# A nanobody against ribosomal protein bL21

The target, large ribosomal subunit protein bL21 from Bacteroidota: MYVIVEIAGFQYKVYQDRFVYIPRLKQKEGENVTFNRVLLLERSGDVTIGTPFIKKIQVIGKVLSHIKSDKIIVFKKKRRKGYQIKQGHRQKLTKLKIISINME

The starting binder, a nanobody (VHH) of 122 residues: QVQLQESGGGLVQAGGSLRLSCAASGSGFSIILMGWYRQAPGKEREFVATIFSGGKTLYADSVKGRFTISRDNAKNTVYLQMNSLKPEDTAVYYCAVRALPYSIPGLIGVYWGQGTQVTVSS

Computed backbone of the complex, before any changes:
């Protein structure tokens, strides 16, 4: 079972007990964060697709750490011509562990 | 990364058919789903159809029974067969792809084609 969730304008394929790197959050290490902009649910081969969002699904993530990228990570901008991250600039990221995907 | 090339639009009389194609090219990604959206002048872009990589499909109610989405996995190409076309189907049709680049855990890229015009005359 996985979902596609929108976090900080980017889409992520997430599984329970896995982590993702997202743009830096304000929350401190150890804090939980809830995300409800869920675009797709895959469950046992069945796919539900939101138009645009699937209601009554939340993703709960735990902030594991805040880091700077050791390599260039290019985030696509959705509105304007993208400004690539300039050479030598490390992106501020949050390592987020997916604690649960709640369907209610 | 992912590059999309759309084709198959044009002018057709009401009751006619068109088949749209969208080929995805590039490397370093896996495709999760491919689909079609449309935008008529002065209206917001609306969902038409999507096909998940495992073959499951979803359609907007306005096109069910008339449109069929299909996929050729060997060519990374999605097709939209549009039958029984109506003047209200007139719009620019956009291919959309959600893909998972191998380089960034979990991050999904959303890619849009340039659009292809479909005009249905009465």
């Amino acid at each position: 079972m996985y979902v596609i969730v929108e976090i900080a304008g980017f889409q992520y394929k997430v599984y329970q007990d896995r982590f993702v790197y997202i743009p830096r959050l304000k929350q401190k290490e150890g804090e939980n964060v809830t995300f409800n902009r869920v675009l797709l649910l895959e469950r046992s081969g069945d796919v539900t697709i939101g138009t645009p969002f699937i209601k009554k699904i939340q993703v709960i993530g735990k902030v594991l750490s805040h880091i700077k990228s050791d390599k260039i990570i290019v985030f696509k901008k959705k509105r304007r011509k993208g400004y690539q991250i300039k050479q030598g600039h490390r992106q501020k990221l949050t390592k987020l562990k997916i604690i649960s995907i709640n369907m209610e | 990364q992912v590059q999309l090339q759309e084709s198959g639009g044009g002018l057709v009389q009401a009751g006619g058919s068109l088949r749209l194609s969208c080929a995805a090219s590039g490397s370093g990604f896996s495709i999760i789903l491919m689909g079609w959206y449309r935008q008529a002048p002065g209206k917001e872009r609306e969902f038409v159809a999507t096909i998940f990589s495992g073959g499951k499909t979803l359609y907007a109610d306005s096109v069910k029974g008339r449109f069929t989405i299909s996929r050729d996995n060997a060519k990374n190409t999605v097709y939209l067969q549009m039958n029984s076309l109506k003047p209200e189907d007139t719009a620019v049709y956009y291919c959309a792809v959600r893909a998972l680049p191998y380089s960034i855990p979990g991050l999904i890229g959303v890619y849009w084609g340039q659009g292809t015009q479909v005009t249905v005359s009465s």

The site comprised the target's strand residues Y2, I4, F10, Q11, Y12, K13, F19, V20, L40, V47 and I49, together with G50 and T51 in a loop. Numbering is sequential along each chain and follows no antibody scheme. All structures and effects described here came from computation, and none from experiment.

Each variant was built on the best design so far, called the current lead, and compared with it. The first lead was the starting nanobody, which could not be placed on the target with confidence.

## 1. Position 111

Given Y to D at position 111, in CDR3, the variant was expected to fall short of the current lead in binding. A large aromatic ring gave way to a small acid, but neither design had a reliable pose, so no contact could explain the difference. Y111 was retained.

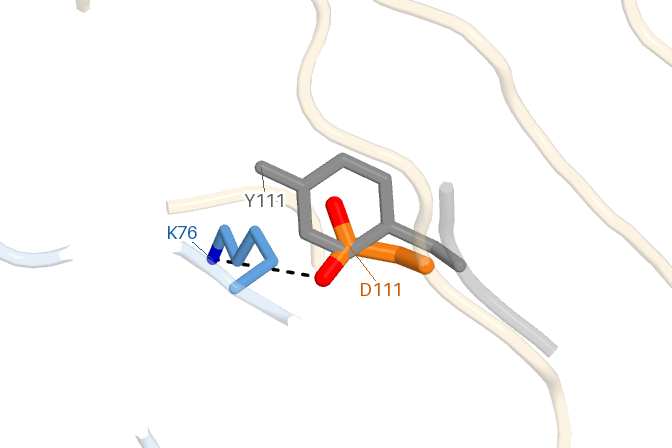
Y to D at binder position 111 with the target's K76, showing the old side chain in gray, the new one in orange and the target in blue. Here and below, any dashes link polar atoms that lie close in one sampled model; the text goes by what most predictions agree on, which may be fewer bonds.

## 2. Position 107

When Y replaced L at position 107, in CDR3, the binder underperformed the current lead in the prediction. Tyrosine is bulkier and more rigid than leucine and adds a hydroxyl. With both poses uncertain, the cause remained unknown, and L107 stayed.

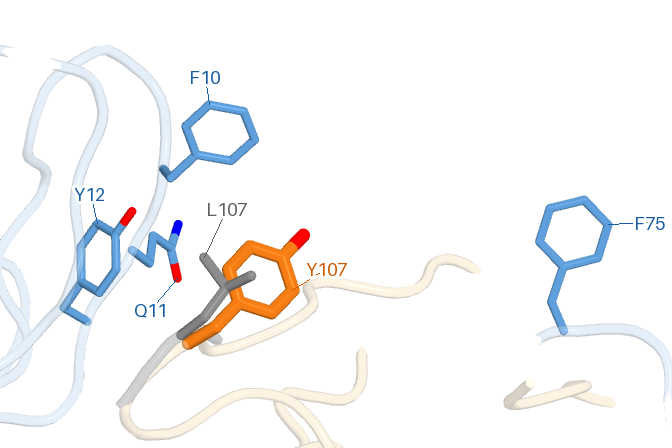
L to Y at binder position 107, with the target's F10, Y12 and F75.

## 3. Position 106

Introduced into the current lead, G to R at position 106 produced a predicted loss in binding. This put a long, positive side chain where CDR3 had carried none. Again there was no trustworthy pose to interpret, and the substitution was dropped.

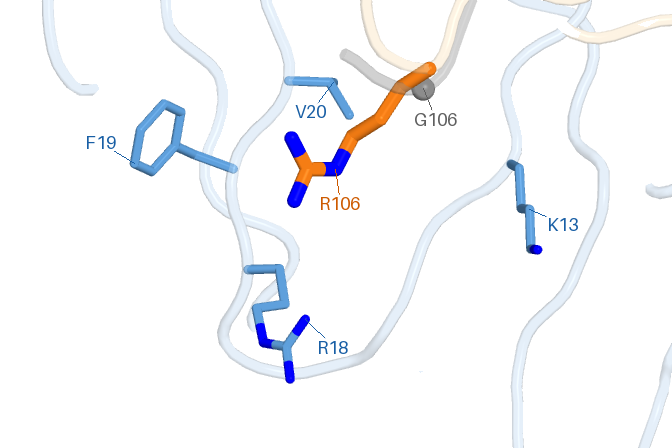
G to R at binder position 106, with the target's K13, F19 and V20.

## 4. Positions 56 and 106

With K to M at position 56, in CDR2, and G to D at position 106, the variant was expected to bind less well than the current lead. The pair removed a positive charge and added a negative one. The placement stayed uncertain and the two effects could not be separated. Neither was kept.

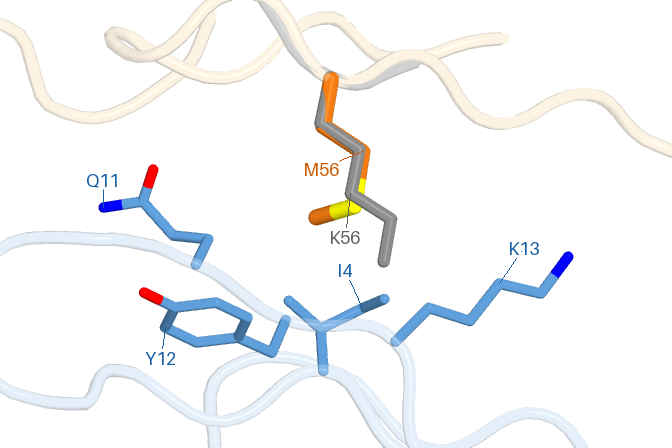
K to M at binder position 56, with the old binder laid onto the new pose and the target's I4, Q11, Y12 and K13 drawn.

## 5. Position 52

Assessed with F to H at position 52, in CDR2, the binder far outperformed the current lead in predicted binding. A confident pose appeared, in which H52 formed a hydrogen bond to the target's Y2 and rested against its V47.

Histidine keeps a flat ring but adds nitrogens that can donate or accept hydrogen bonds, which phenylalanine lacks. It probably suited a spot where a tyrosine lay beside nonpolar surface, and so helped to define one orientation. This variant became the lead.

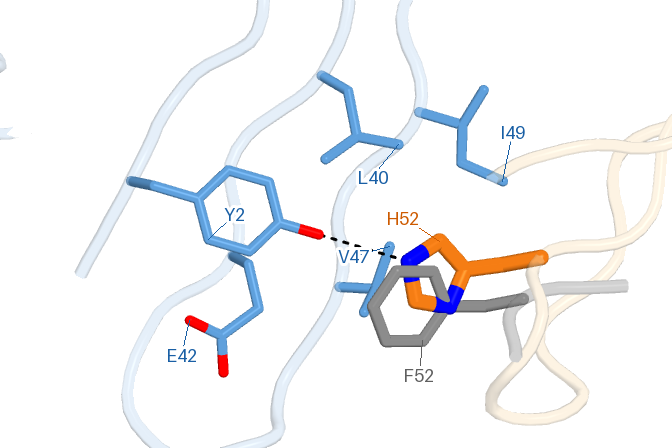
F to H at binder position 52, with the target's Y2, L40, V47 and I49.

## 6. Position 33

In CDR1, L to F at position 33 produced a computed loss in binding relative to the current lead. L33 had lain against the target's L40, and F33 reached both L40 and I49. Meanwhile the binder's K56 gained contact with the target's I49, and the binder's T50 lost it.

The larger ring may have disturbed an existing fit around that isoleucine, although the contacts alone did not account for the loss. L33 was retained.

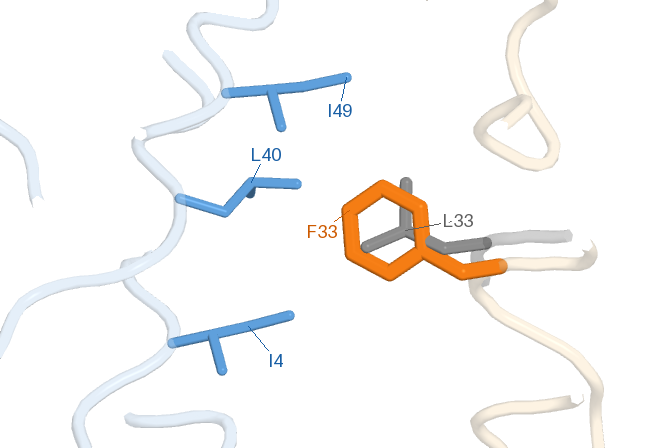
L to F at binder position 33, with the target's I4, L40 and I49.

## 7. Positions 56 and 98

Given K to R at position 56 and R to W at position 98, in CDR3, the variant was expected to fall far short of the current lead. In the lead, K56 had leaned on the target's V47 and hydrogen-bonded to its backbone, while R98 had touched and hydrogen-bonded to the target's Q11. The variant had no dependable pose.

Arginine preserved the charge at 56, whereas tryptophan changed both charge and shape at 98. The second was the more drastic substitution, but this pair could not assign responsibility. Both were discarded.

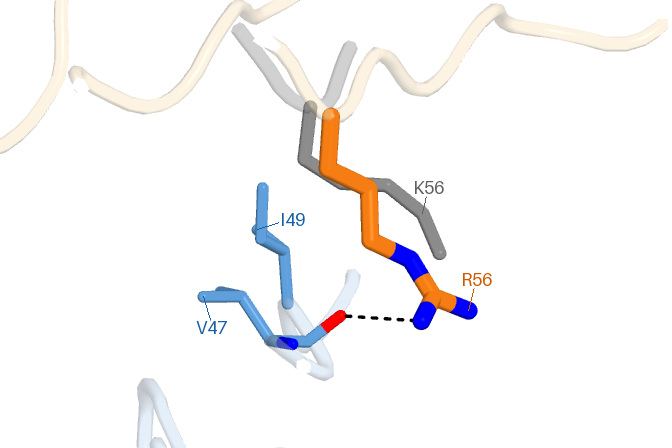
K to R at binder position 56, with the target's V47 and I49.

## 8. Position 108

With I to F at position 108, in CDR3, the modelled binder underperformed the current lead by a wide margin. I108 had nestled against the target's I4, Q11, Y12 and K13, and its backbone had hydrogen-bonded to that of Q11. With F108, the binder could no longer be placed confidently.

Backbone pairing holds two chains at close range and limits the room for side chains. A rigid ring probably did not fit the space that isoleucine had filled. I108 stayed.

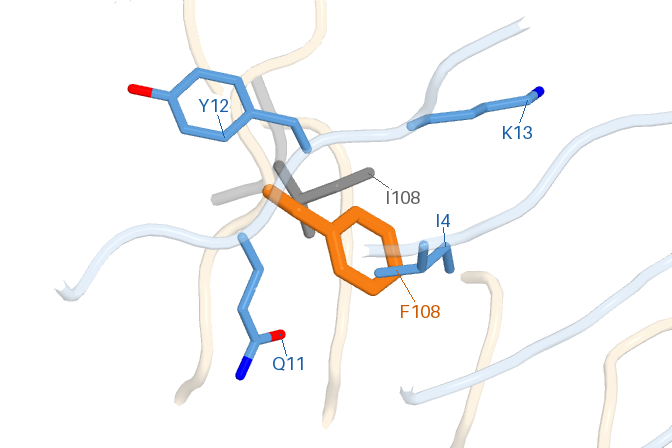
I to F at binder position 108, with the target's I4, Q11, Y12 and K13.

## 9. Position 107

Introduced into the current lead, L to N at position 107 produced a predicted loss in binding. L107 had sat among three aromatic residues of the target, F10, Y12 and F75, whereas N107 kept only Y12. Asparagine resembles leucine in outline, but its polar amide was presumably a poor partner for these rings. The lead was unchanged.

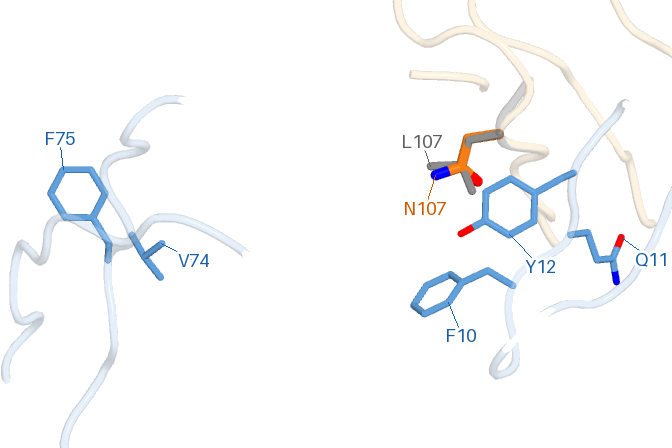
L to N at binder position 107, with the target's F10, Y12 and F75.

## 10. Position 103

Carrying S to L at position 103, in CDR3, the variant was expected to bind about as well as the current lead. Neither side chain made lasting contact with the target, so the added hydrophobic surface apparently found nothing to bury itself against. S103 was kept.

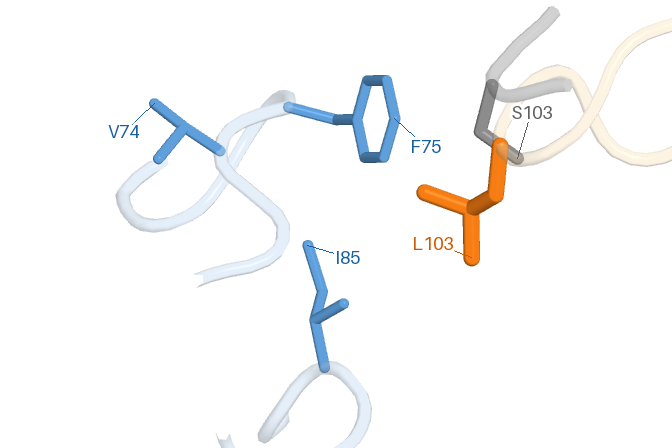
S to L at binder position 103, with the target's V74, F75 and I85.

## 11. Position 107

Assessed with L to D at position 107, the binder performed far below the current lead in the prediction. Leucine's contacts with the target's F10, Y12 and F75 gave way to a mere grazing of Q11 and Y12.

The loss exceeded that with asparagine, consistent with the greater cost of removing water from a charged group beside nonpolar rings. Since tyrosine had also fared worse, though before a pose was established, leucine's shape may have mattered as well as its hydrophobicity. L107 remained.

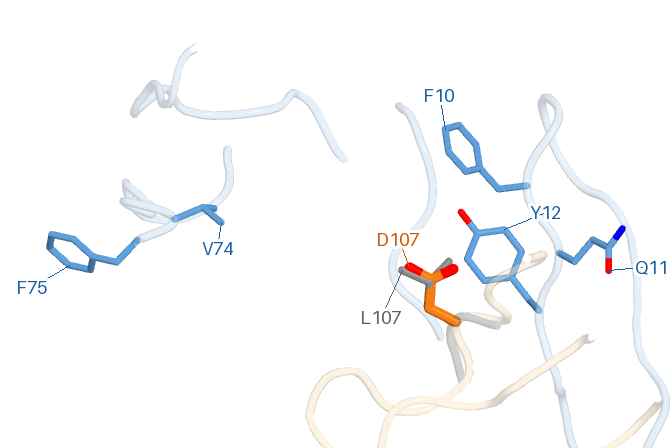
L to D at binder position 107, with the target's F10, Q11, Y12 and F75.

## 12. Positions 33 and 58

Together, L to F at position 33 and L to N at position 58, in CDR2, produced a large computed loss in binding against the current lead. L33 had met the target's L40, and L58 had covered its I49 and T51. The variant had no reliable placement.

F33 alone had been less damaging and had kept a pose. The further loss therefore pointed to the polar N58, either by itself or in combination with F33. Neither was carried forward.

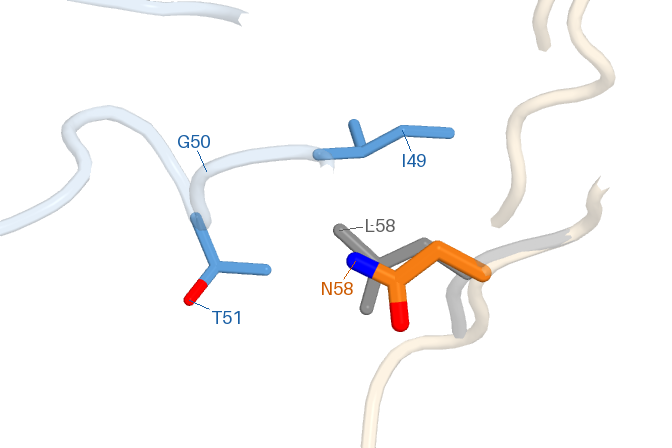
L to N at binder position 58, with the target's I49, G50 and T51.

## 13. Position 106

Given G to N at position 106, the variant was expected to surpass the current lead in binding. G106 had formed a backbone-to-backbone hydrogen bond with the target's K13. N106 preserved it, added another to the K13 backbone and settled against the target's V20. The binder's L107 lost its contact with the target's F75.

A short, neutral amide seemed well suited to reinforcing the backbone pairing. Arginine and aspartate had not helped here, but both were tested before H52 was present, and aspartate only in a pair, so the comparison was loose. The N106 variant became the lead.

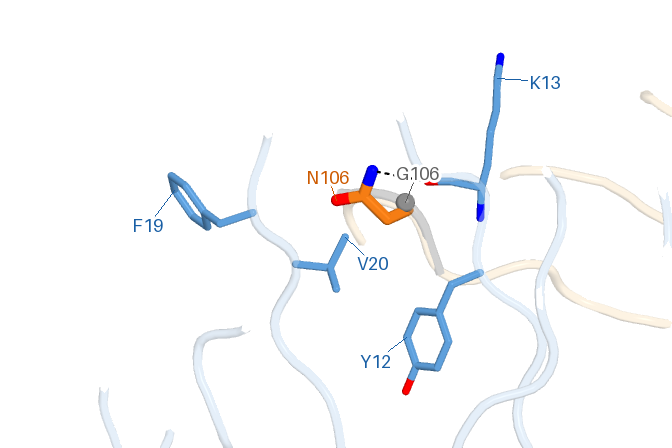
G to N at binder position 106, with the target's Y12, K13, F19 and V20.

## 14. Position 98

With R to W at position 98 as its only substitution, the binder greatly underperformed the current lead in predicted binding. R98 had hydrogen-bonded to the target's Q11, while W98 held no persistent contact. A new contact between the binder's F47 and the target's T51 did not compensate.

Arginine's flexible chain could probably deliver a donor to the glutamine where a rigid indole could not. This also suggested that W98 could account for much of the loss in variant 7. R98 was retained.

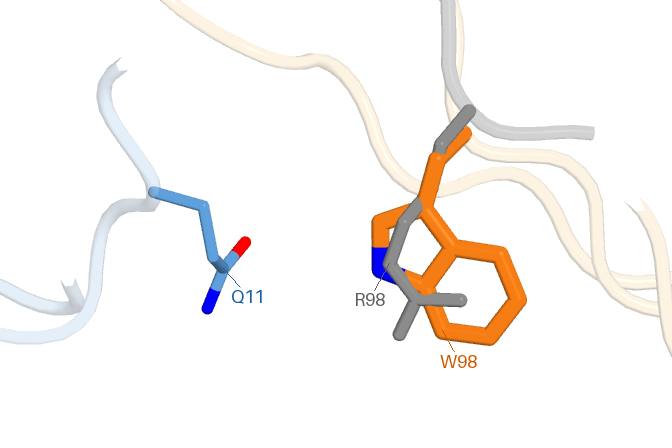
R to W at binder position 98, with the target's Q11.

## 15. Position 59

Introduced into the current lead, Y to Q at position 59, in CDR2, produced no net change in predicted binding. Although next in sequence to the binder's L58, neither residue engaged the target steadily, which probably explained the tolerance. Y59 stayed.

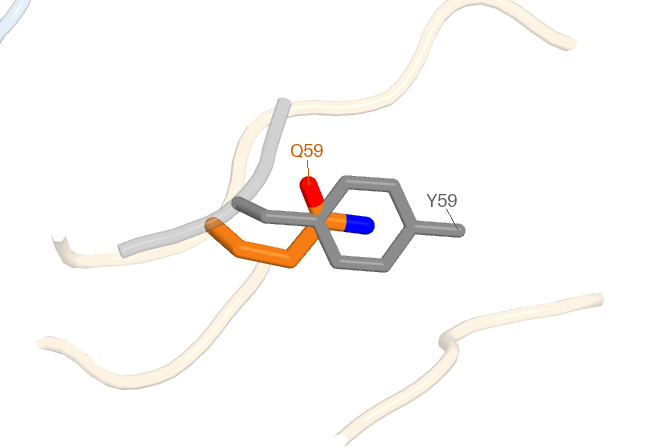
Y to Q at binder position 59, with no target residue close enough to be drawn.

## 16. Positions 58 and 98

Given L to M at position 58 and R to Y at position 98, the variant was expected to bind far less well than the current lead. M58 kept leucine's contact with the target's I49 but lost T51. Y98 gave up the hydrogen bond to the target's Q11 and only brushed its L39. The pose shifted, bringing the binder's F47 against the target's T51 and the binder's V110 against Q11.

The result resembled that of the other aromatic residue at 98, but neither substitution was tested alone. Both were dropped.

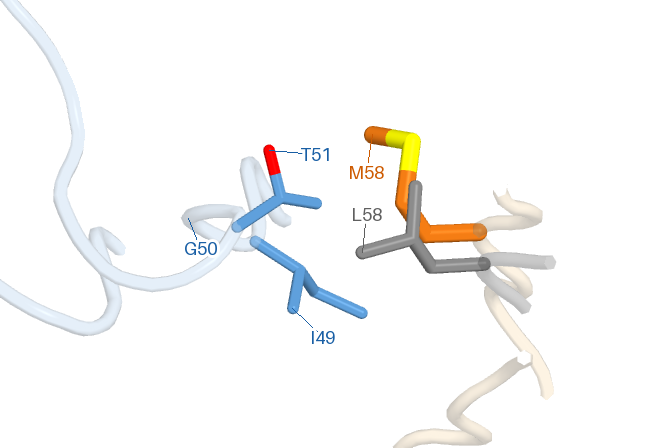
L to M at binder position 58, with the target's I49, G50 and T51.

## 17. Positions 58 and 100

Assessed with L to D at position 58 and L to Y at position 100, in CDR3, the binder fell far behind the current lead in the prediction. L58 had lain over the target's I49 and T51, and L100 against its K13. No confident pose survived.

A charge beside isoleucine and a bulkier ring beside lysine were both plausible causes, and they could not be distinguished. Both leucines were kept.

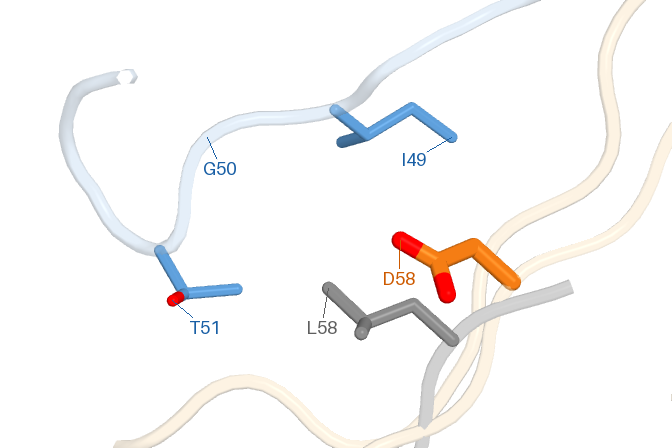
L to D at binder position 58, with the target's I49, G50 and T51.

## 18. Positions 53 and 110

In combination, S to E at position 53, in CDR2, and V to I at position 110, in CDR3, produced a predicted gain in binding over the current lead. S53 had made no stable contact, and E53 just reached the target's Y2. I110, like V110, only skimmed the target's Q11. The binder's H52 gained contact with the target's L40.

The pair may have seated H52 more closely, but such faint direct contacts explained little, and neither substitution could be credited alone. Both were carried forward.

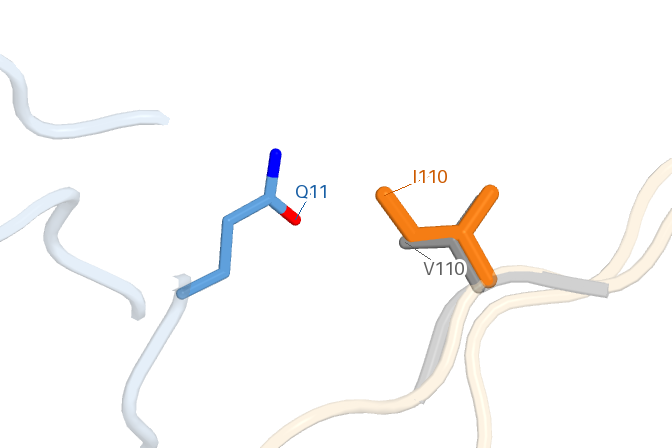
V to I at binder position 110, with the target's Q11.

## The resulting design

Variant 18 was the best overall. It differed from the start by F to H at position 52, S to E at 53, G to N at 106 and V to I at 110. Its modelled interface was confident, and its predicted binding far exceeded that of the starting nanobody.

Its sequence: QVQLQESGGGLVQAGGSLRLSCAASGSGFSIILMGWYRQAPGKEREFVATIHEGGKTLYADSVKGRFTISRDNAKNTVYLQMNSLKPEDTAVYYCAVRALPYSIPNLIGIYWGQGTQVTVSS

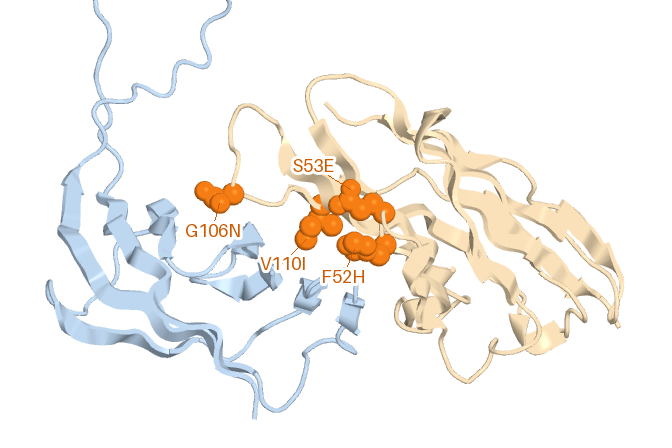
The whole final complex, with the target in pale blue, the binder in pale orange and the side chains that differ from the start as orange spheres.

## What the target favored

The predictions favored a binder that engaged two patches. On one, the binder's H52 hydrogen-bonded to the target's Y2 and lay against L40 and V47. Around it, the binder's L33, T50, K56 and L58 covered the target's L40, V47, I49 and T51, mainly through nonpolar contact.

On the other, CDR3 paired with a target strand, backbone to backbone, at Q11 and K13. The preferred binder residues were a small neutral amide at 106, leucine at 107 against the target's F10 and Y12, and isoleucine at 108 against its I4, Q11 and Y12. The binder's R98 supplied a hydrogen bond to the target's Q11, and its L100 rested on K13.

The predictions argued against aromatic rings at binder positions 33, 98 and 108, and against polar or charged replacements for L107. They also favored keeping L58, although it was changed only in pairs. Substitutions at 59 and 103, which made no steady contact with the target, offered no expected advantage.